Substitutions in a nanobody against a ubiquitin-like domain

The nanobody covered a surface of helix and loop, with charged side chains beside small nonpolar patches, on a ubiquitin-like domain-containing protein from Percomorphaceae. All structures and outcomes here were predicted by a computational model, not measured in any experiment.

Target sequence: MGEIYQVVVQDFTGKKICIDLCHTEEEMQRFTVGQLKEKITEKLPEAAGKLREEIRLTFADKRLEGDTSLLSEYGIHHLSIIWMVTIPVTSHM

Starting nanobody: QVQLVESGGGLVQAEGSLRLSCLVSGDLFITYSLGWYRQAPGKQREFVARIFTSGKIYYADSVRGRFTISKDNSKKTLYLQMGSLQPEDTAVYYCRLGPFLSYWGQGTQVTVSS

In silico complex, binder last:
Amino acid sequence: MGEIYQVVVQDFTGKKICIDLCHTEEEMQRFTVGQLKEKITEKLPEAAGKLREEIRLTFADKRLEGDTSLLSEYGIHHLSIIWMVTIPVTSHM
Amino acid sequence: QVQLVESGGGLVQAEGSLRLSCLVSGDLFITYSLGWYRQAPGKQREFVARIFTSGKIYYADSVRGRFTISKDNSKKTLYLQMGSLQPEDTAVYYCRLGPFLSYWGQGTQVTVSS
Repeated sequence: MGEIYQVVVQDFTGKKICIDLCHTEEEMQRFTVGQLKEKITEKLPEAAGKLREEIRLTFADKRLEGDTSLLSEYGIHHLSIIWMVTIPVTSHM
Repeated sequence: QVQLVESGGGLVQAEGSLRLSCLVSGDLFITYSLGWYRQAPGKQREFVARIFTSGKIYYADSVRGRFTISKDNSKKTLYLQMGSLQPEDTAVYYCRLGPFLSYWGQGTQVTVSS
């Protein structure tokens, strides 16, 4: 029986969003920070339209950096709680 | 690697239509959402539309009802059908892989004359 791998994304207001990632351990081992941000953005359509904002994700007091970095590198597992903040992008394009 | 190539821009009269295309090479076309952005002279680049891998679609308020985003997975091509064009839609239009990834096309110019 395949299991669904999920994480919980939480902001400072206490809002929790359960994010379905994938269905196999192999997929979970290859899941990236960028792919997580995709799943979050799909659930928050107002964020998808805000090009000048960035999602900052934190797990166990570590910032998730690099969109190609693997979630497994941070010790993220099924039902891990990931903190999210939206910050303005100040860099020029 | 991944390349995005926009095409279909040009000069069109107000109230006219254009269809933009973005050809995506590489394996990431089905993995990430795809979006259209635009930049008018002297302005910051702004969001236009995004289609997610689930098929969910989101539009900027300024284009909702006039523009339609779609994609063809077999051709690895993203489309933007632009209708009821106004001079304010004049910009360079870019496609982008994902909302935060740094994969952009080179842009295609759309000019809407009054």

Numbering runs sequentially along each chain and follows no antibody convention. Every substitution was in the binder, whose three main binding loops are CDR1, CDR2 and CDR3. Each step was built on the running best and compared with it, beginning with the starting nanobody.

Step 1 made F52L and Y58G in CDR2. Phe52 had packed against the target's Thr41, Glu42 and Ala48, and Tyr58 against its Pro45 and Ala48. The variant ranked worse and was dropped. The model could not place it reliably, perhaps because losing both rings left too little surface against the helix.

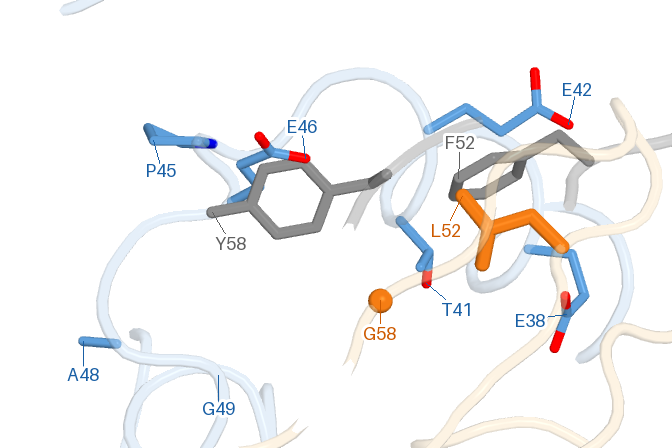
F52L and Y58G near target Thr41, Glu42, Pro45 and Ala48, with old side chains in gray, new ones in orange and target residues in blue. Throughout, dashed lines are the polar contacts of just the one model drawn; the text counts only contacts that most of the models share.

Step 2 changed CDR3 with F100W, L101R and S102N. Phe100 had rested on the target's Lys37, Glu53 and Ile55, Leu101 had lain against its Asp67, and Ser102 had no steady partner. The modelled interaction got stronger, making this the running best. Trp100 packed on target Lys37, Thr41 and Ile55, Arg101 formed a salt bridge with Asp67, and Asn102 grazed Met93. The binder's Arg50 also gained a hydrogen bond to the backbone of target Ala48. Arginine suits an acidic neighbour better than leucine does, though its share of the gain was not isolated.

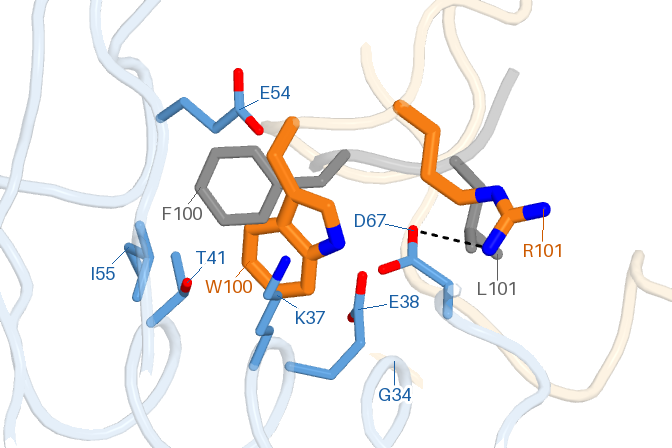
F100W and L101R beside target Lys37, Thr41, Ile55 and Asp67.

Step 3 paired Y58H with W100F. Tyr58 had hydrogen-bonded to the target's Glu42 backbone and covered Pro45 and Ala48, while Trp100 lay on Lys37, Thr41 and Ile55. The pair was predicted to weaken binding and was discarded. The pose shifted, moving His58 onto target Glu46 and Phe100 onto Asp67. Binder Arg50 and Phe52 both lost hold of target Ala48, a possible source of the decline.

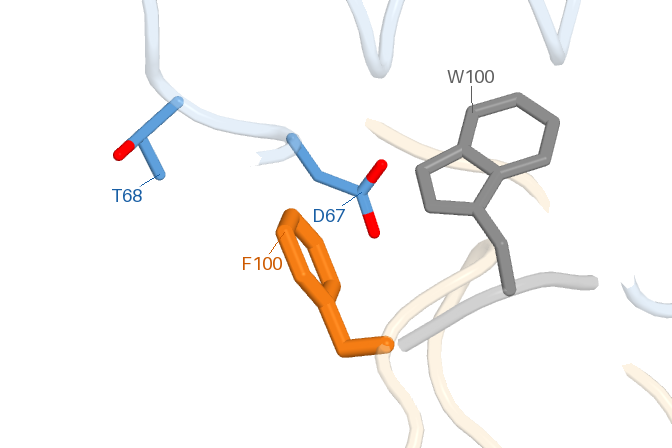
W100F near target Asp67 and Thr68, with the old binder laid onto the new pose.

Step 4 combined S33N in CDR1 with S54T, P99L and W100Y. Ser33 and Ser54 had hydrogen-bonded to the target's Glu38 and Glu42 respectively, and Pro99 and Trp100 had both touched its Thr41. The ranking was essentially unchanged, so the running best stayed. In a shifted pose, Asn33 and Thr54 still bonded to those glutamates, Leu99 reached target Lys37, Glu38 and Leu51, and Tyr100 moved to Gly34 and Gln35. Binder Arg50 gained a salt bridge with target Glu38, but lost packing by binder Tyr32 and Phe52 may have offset it.

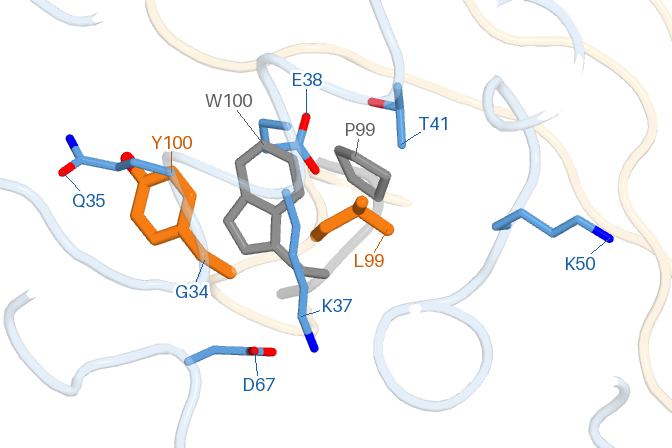
W100Y and P99L near target Gly34, Gln35, Lys37 and Glu38, with the old binder laid onto the new pose.

Step 5 introduced S33M, R96I, W100Q and R101N. Ser33 had bonded to the target's Glu38, Arg96 had brushed Lys50 and Leu51, Trp100 had covered Lys37, Thr41 and Ile55, and Arg101 had paired with Asp67. By the model, this variant was far less likely to bind, and it was set aside. No dependable pose emerged. Giving up a hydroxyl, a large ring and a salt bridge together was probably too costly.

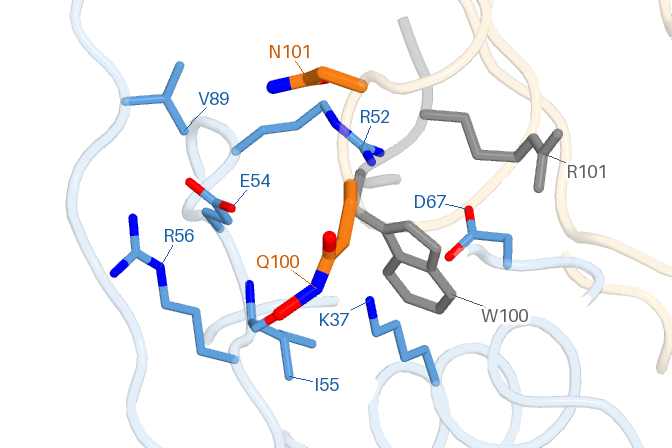
W100Q and R101N near target Lys37, Ile55 and Asp67.

Step 6 made Y58H, G98N, P99Y and W100F. Tyr58 had contacted the target's Glu42, Pro45 and Ala48, Gly98 had only skimmed Glu38, and Pro99 and Trp100 had shared Thr41. This design ranked better and became the running best. The pose shifted, but His58 kept the tyrosine's partners. Asn98 hydrogen-bonded to target Glu38 and Arg52, Tyr99 made a backbone hydrogen bond with Arg52, and Phe100 settled on Thr68. Binder Arg50 gained a salt bridge with target Glu38. Since Y58H and W100F alone had lost in step 3, G98N and P99Y together made the difference. An amide both donates and accepts hydrogen bonds, which plausibly suited a site between an acid and a base.

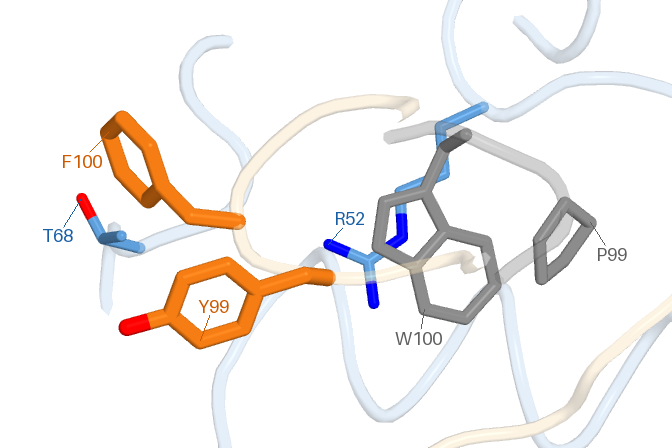
W100F and P99Y near target Arg52 and Thr68, with the old binder laid onto the new pose.

Step 7 applied S54T and H58R. Ser54 had bonded to the target's Glu42, and His58 had bonded to that residue's backbone while packing on Pro45 and Ala48. Predicted binding weakened, and neither substitution was kept. Both new residues retained these contacts, and Thr54 added packing on Glu42, so the contacts do not explain the result.

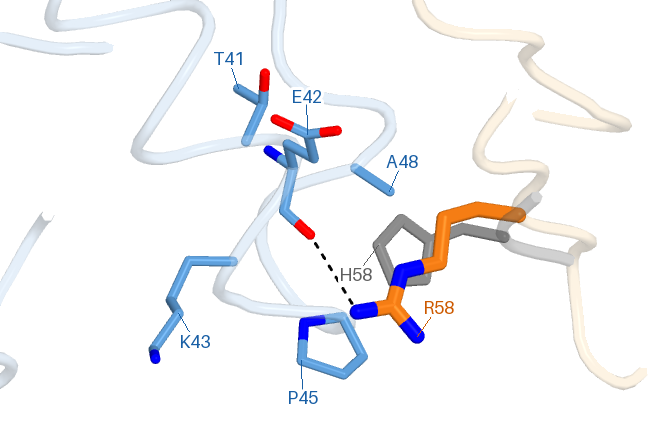
H58R beside target Glu42, Pro45 and Ala48.

Step 8 brought Y32N in CDR1 and F100V in CDR3. Tyr32 by then had no steady partner, and Phe100 rested on the target's Thr68. The model judged the variant more likely to bind, and it became the running best. Asn32 likewise made no lasting contact, and Val100 still packed on Thr68. Neither ring seemed necessary in this pose, although the contacts leave the gain unexplained.

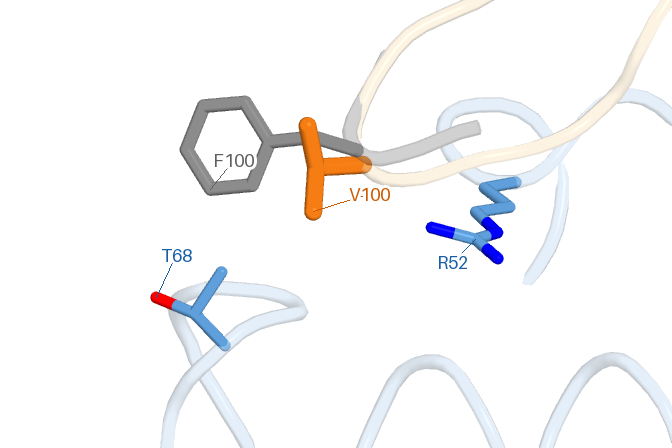
F100V near target Arg52 and Thr68.

Step 9 combined R50G, K56Q, Y99F and N102Y. Arg50 had held the target's Glu38, Thr41 and Ala48 backbone, Lys56 had lain on Glu42, Tyr99 had bonded to Arg52, and Asn102 had come to hydrogen-bond with Glu53. The variant ranked far worse and was dropped. Its position on the target was uncertain. Removing Arg50's salt bridge and hydrogen bonds is a likely cause, though any of the substitutions could have contributed.

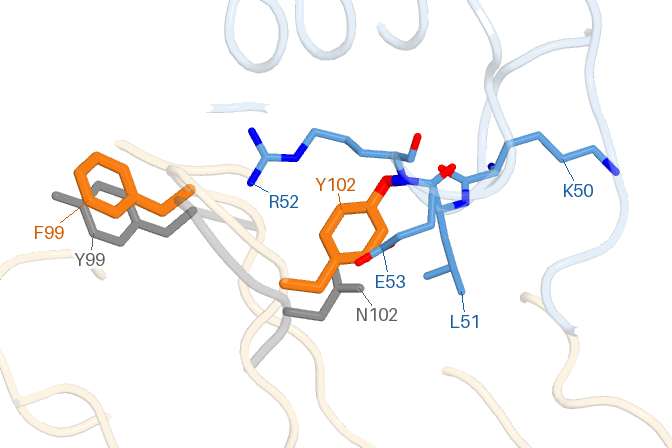
N102Y and Y99F near target Leu51, Arg52 and Glu53.

Step 10 made F52T, R96Y and V100E. Phe52 had spanned the target's Glu38, Thr41 and Glu42, Arg96 had packed on Leu51, and Val100 on Thr68. The modelled interaction got much weaker, leaving the running best in place. No convincing complex formed. Threonine offers little of a ring's packing surface, and the added negative charge may have suited this acid-rich site poorly.

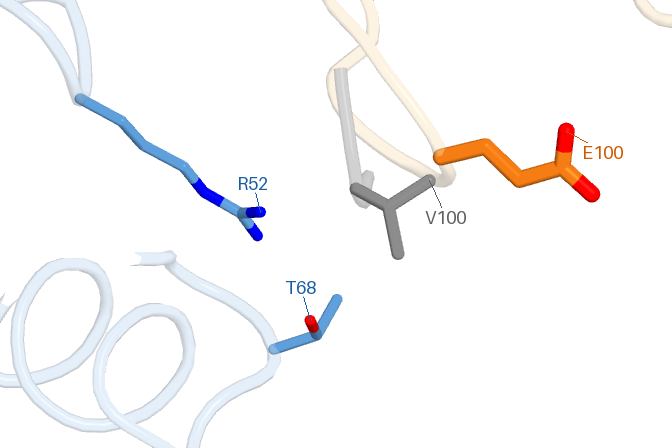
V100E near target Arg52 and Thr68, with the variant laid onto the earlier design's pose.

Step 11 introduced S33K, F52S, N98Q and R101I. Ser33, Phe52 and Asn98 had all met the target's Glu38, with Asn98 also bonding to Arg52, which Arg101 now only grazed. The set was predicted to weaken binding greatly and was discarded. The model settled on no clear pose. Longer side chains at 33 and 98 may have crowded target Glu38 just as the ring at 52 was removed.

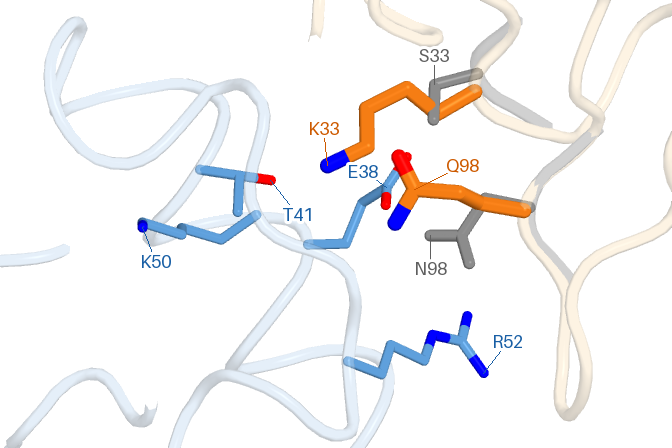
N98Q and S33K near target Glu38 and Arg52, with the variant laid onto the earlier design's pose.

Step 12 tried two histidines, K56H and N102H. Lys56 had packed on the target's Glu42, and Asn102 had bonded to its Glu53. The pair ranked far worse and went no further. Both histidines kept those contacts, and His102 added packing on Glu53. However, binder Asn98 lost its hold on target Arg52, and binder Tyr37 left target Leu51. The cost may therefore have come from disturbing nearby contacts.

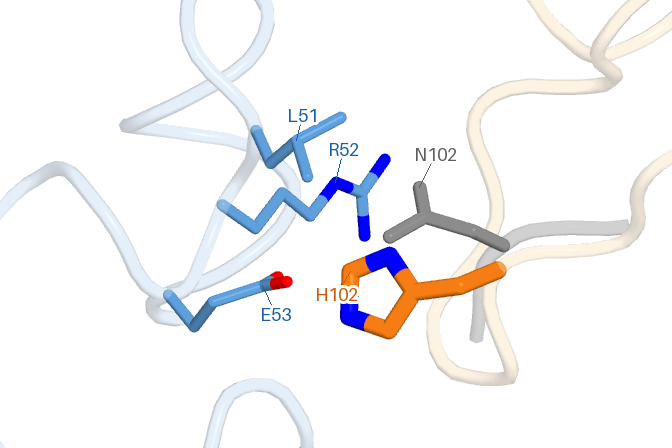
N102H beside target Leu51, Arg52 and Glu53.

Step 13 restored two starting residues with H58Y and N102S. His58 had touched the target's Glu42, Pro45 and Ala48, and Asn102 its Glu53. Binding became far less likely by the model, so the running best stood. Tyr58 kept the histidine's contacts, but Ser102 found no steady partner, perhaps being too short to reach Glu53. Packing of binder Lys56 on target Glu42 and of binder Asn98 on target Arg52 also disappeared.

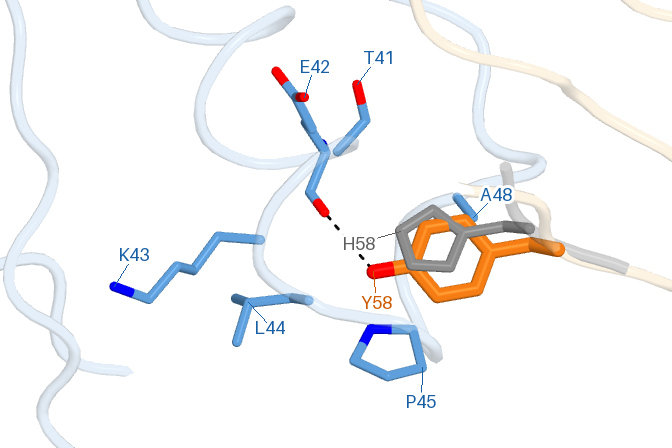
H58Y beside target Glu42, Pro45 and Ala48.

Step 14 placed aromatic rings in CDR3 with N98Y and N102W. Asn98 had linked the target's Glu38 and Arg52, and Asn102 had bonded to Glu53. Predicted binding fell sharply, and the variant was dropped. It could not be positioned with confidence, possibly because bulky rings could not reproduce the hydrogen bonds of the compact amides.

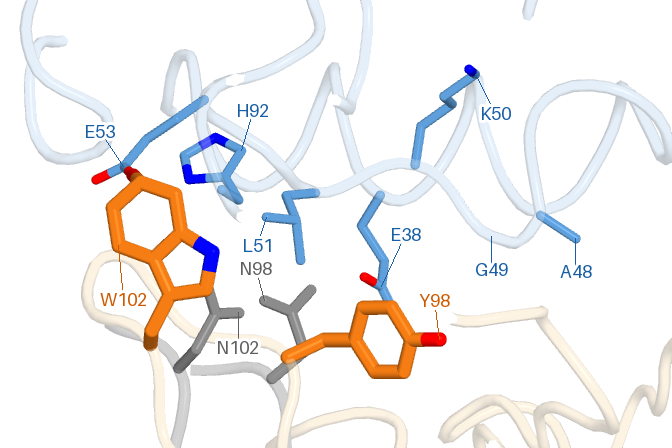
N98Y and N102W near target Glu38, Leu51 and Glu53.

Step 15 made F52I, S54R, H58P and N98G. The three CDR2 residues had all contacted the target's Glu42, while Asn98 had engaged Glu38 and Arg52. This combination ranked far worse and was not kept. No reliable pose was found. Proline and glycine lack side chains that can hydrogen-bond, so support was probably lost from both loops at once.

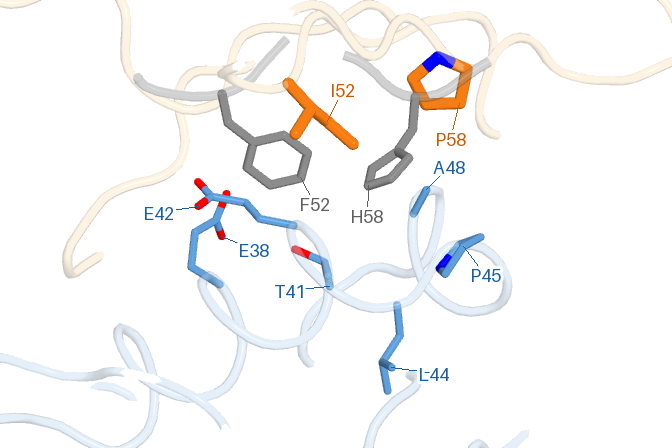
H58P and F52I near target Thr41, Glu42, Pro45 and Ala48.

Step 16 combined H58Y, N98F and Y99A. His58 had contacted the target's Glu42, Pro45 and Ala48, Asn98 had bonded to Glu38 and Arg52, and Tyr99 to Arg52. The modelled interaction was much weaker, and the running best remained. Tyr58 kept the same partners, and Phe98 and Ala99 each made a backbone hydrogen bond with Arg52. The link from position 98 to Glu38 vanished, however, as did some packing by binder Phe52, Lys56 and Val100. Backbone bonds apparently could not make up for these losses.

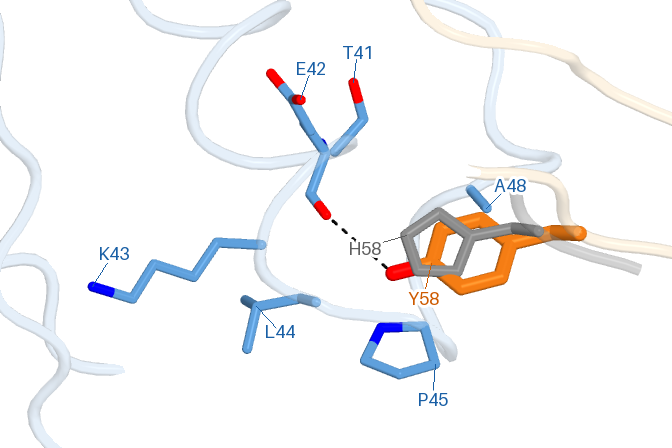
H58Y near target Thr41, Glu42, Pro45 and Ala48.

Step 17 made H58Y, Y99S, V100F and N102S. His58 had lain on the target's Glu42, Pro45 and Ala48, Tyr99 had bonded to Arg52, Val100 had touched Thr68, and Asn102 had bonded to Glu53. The variant ranked worse and was set aside. Tyr58 preserved its site's contacts, while Ser102 again missed Glu53. Ser99 and Phe100 both made backbone hydrogen bonds with Arg52, which may be why the decline was milder than with H58Y and N102S alone in step 13.

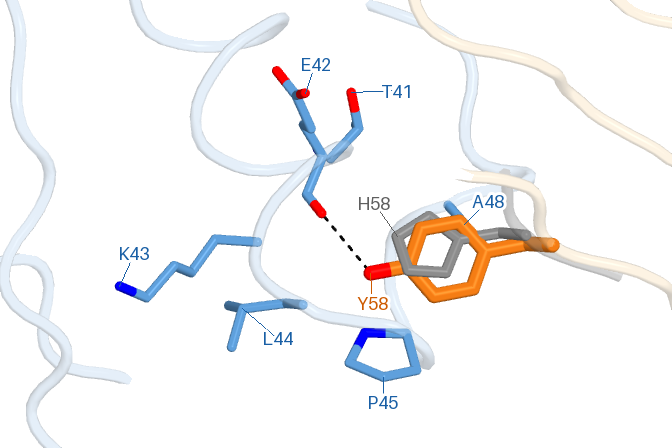
H58Y next to target Glu42, Pro45 and Ala48.

Step 18 introduced R50N, S54T and Y99W. Arg50 had engaged the target's Glu38, Thr41 and Ala48, Ser54 its Glu42, and Tyr99 its Arg52. The model rated this variant far less likely to bind, and it was discarded. Its placement was unresolved. Asparagine lacks arginine's charge and reach, a plausible reason that echoes step 9.

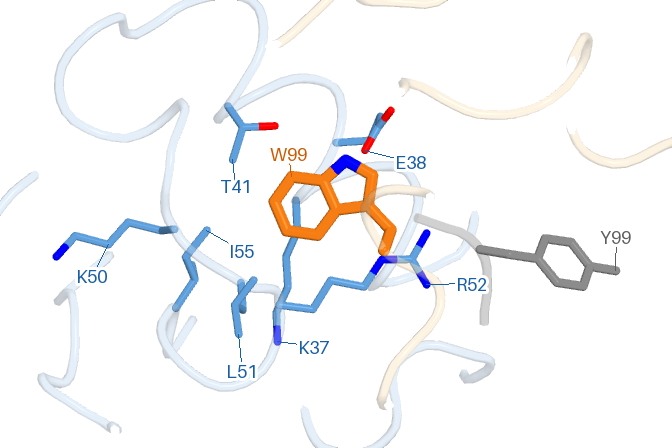
Y99W near target Leu51 and Arg52, with the variant laid onto the earlier design's pose.

The overall best was the design from step 8, carrying Y32N, Y58H, G98N, P99Y, F100V, L101R and S102N. It ranked far better than the starting nanobody, and the model was moderately confident of its interface.

Final sequence: QVQLVESGGGLVQAEGSLRLSCLVSGDLFITNSLGWYRQAPGKQREFVARIFTSGKIHYADSVRGRFTISKDNSKKTLYLQMGSLQPEDTAVYYCRLNYVRNYWGQGTQVTVSS

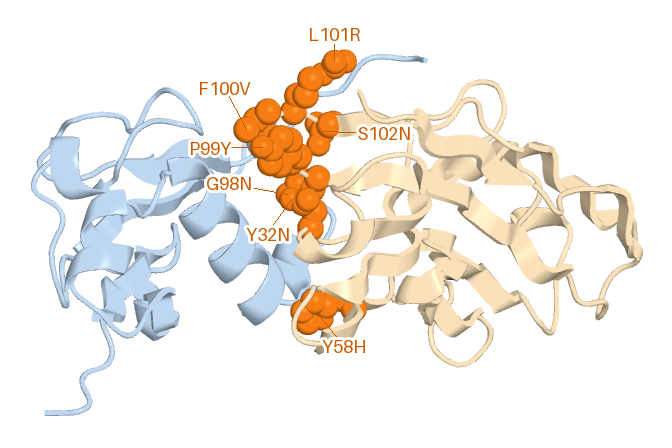
The whole final complex, with the target in pale blue, the binder in pale orange and side chains that differ from the start as orange spheres.

Against this target, the predictions favored a long, positive side chain at binder position 50 to hold target Glu38, Thr41 and Ala48, and an aromatic ring at 52 to lie along the helix. They favored small hydrogen-bonding residues at 33 and 54 for target Glu38 and Glu42, with Lys56 and His58 also against Glu42. In CDR3, compact amides suited positions 98 and 102, facing target Glu38, Arg52 and Glu53. Tyr99 bonded through its backbone, and valine sufficed at 100. Binder framework residues Tyr37, Phe47 and Trp104 covered the target's Ala48, Gly49 and Leu51.

The predictions argued against removing the charge at 50 or the ring at 52, putting long side chains at 33, and replacing either CDR3 asparagine. Because substitutions always came in groups, these preferences remain inferences about individual positions.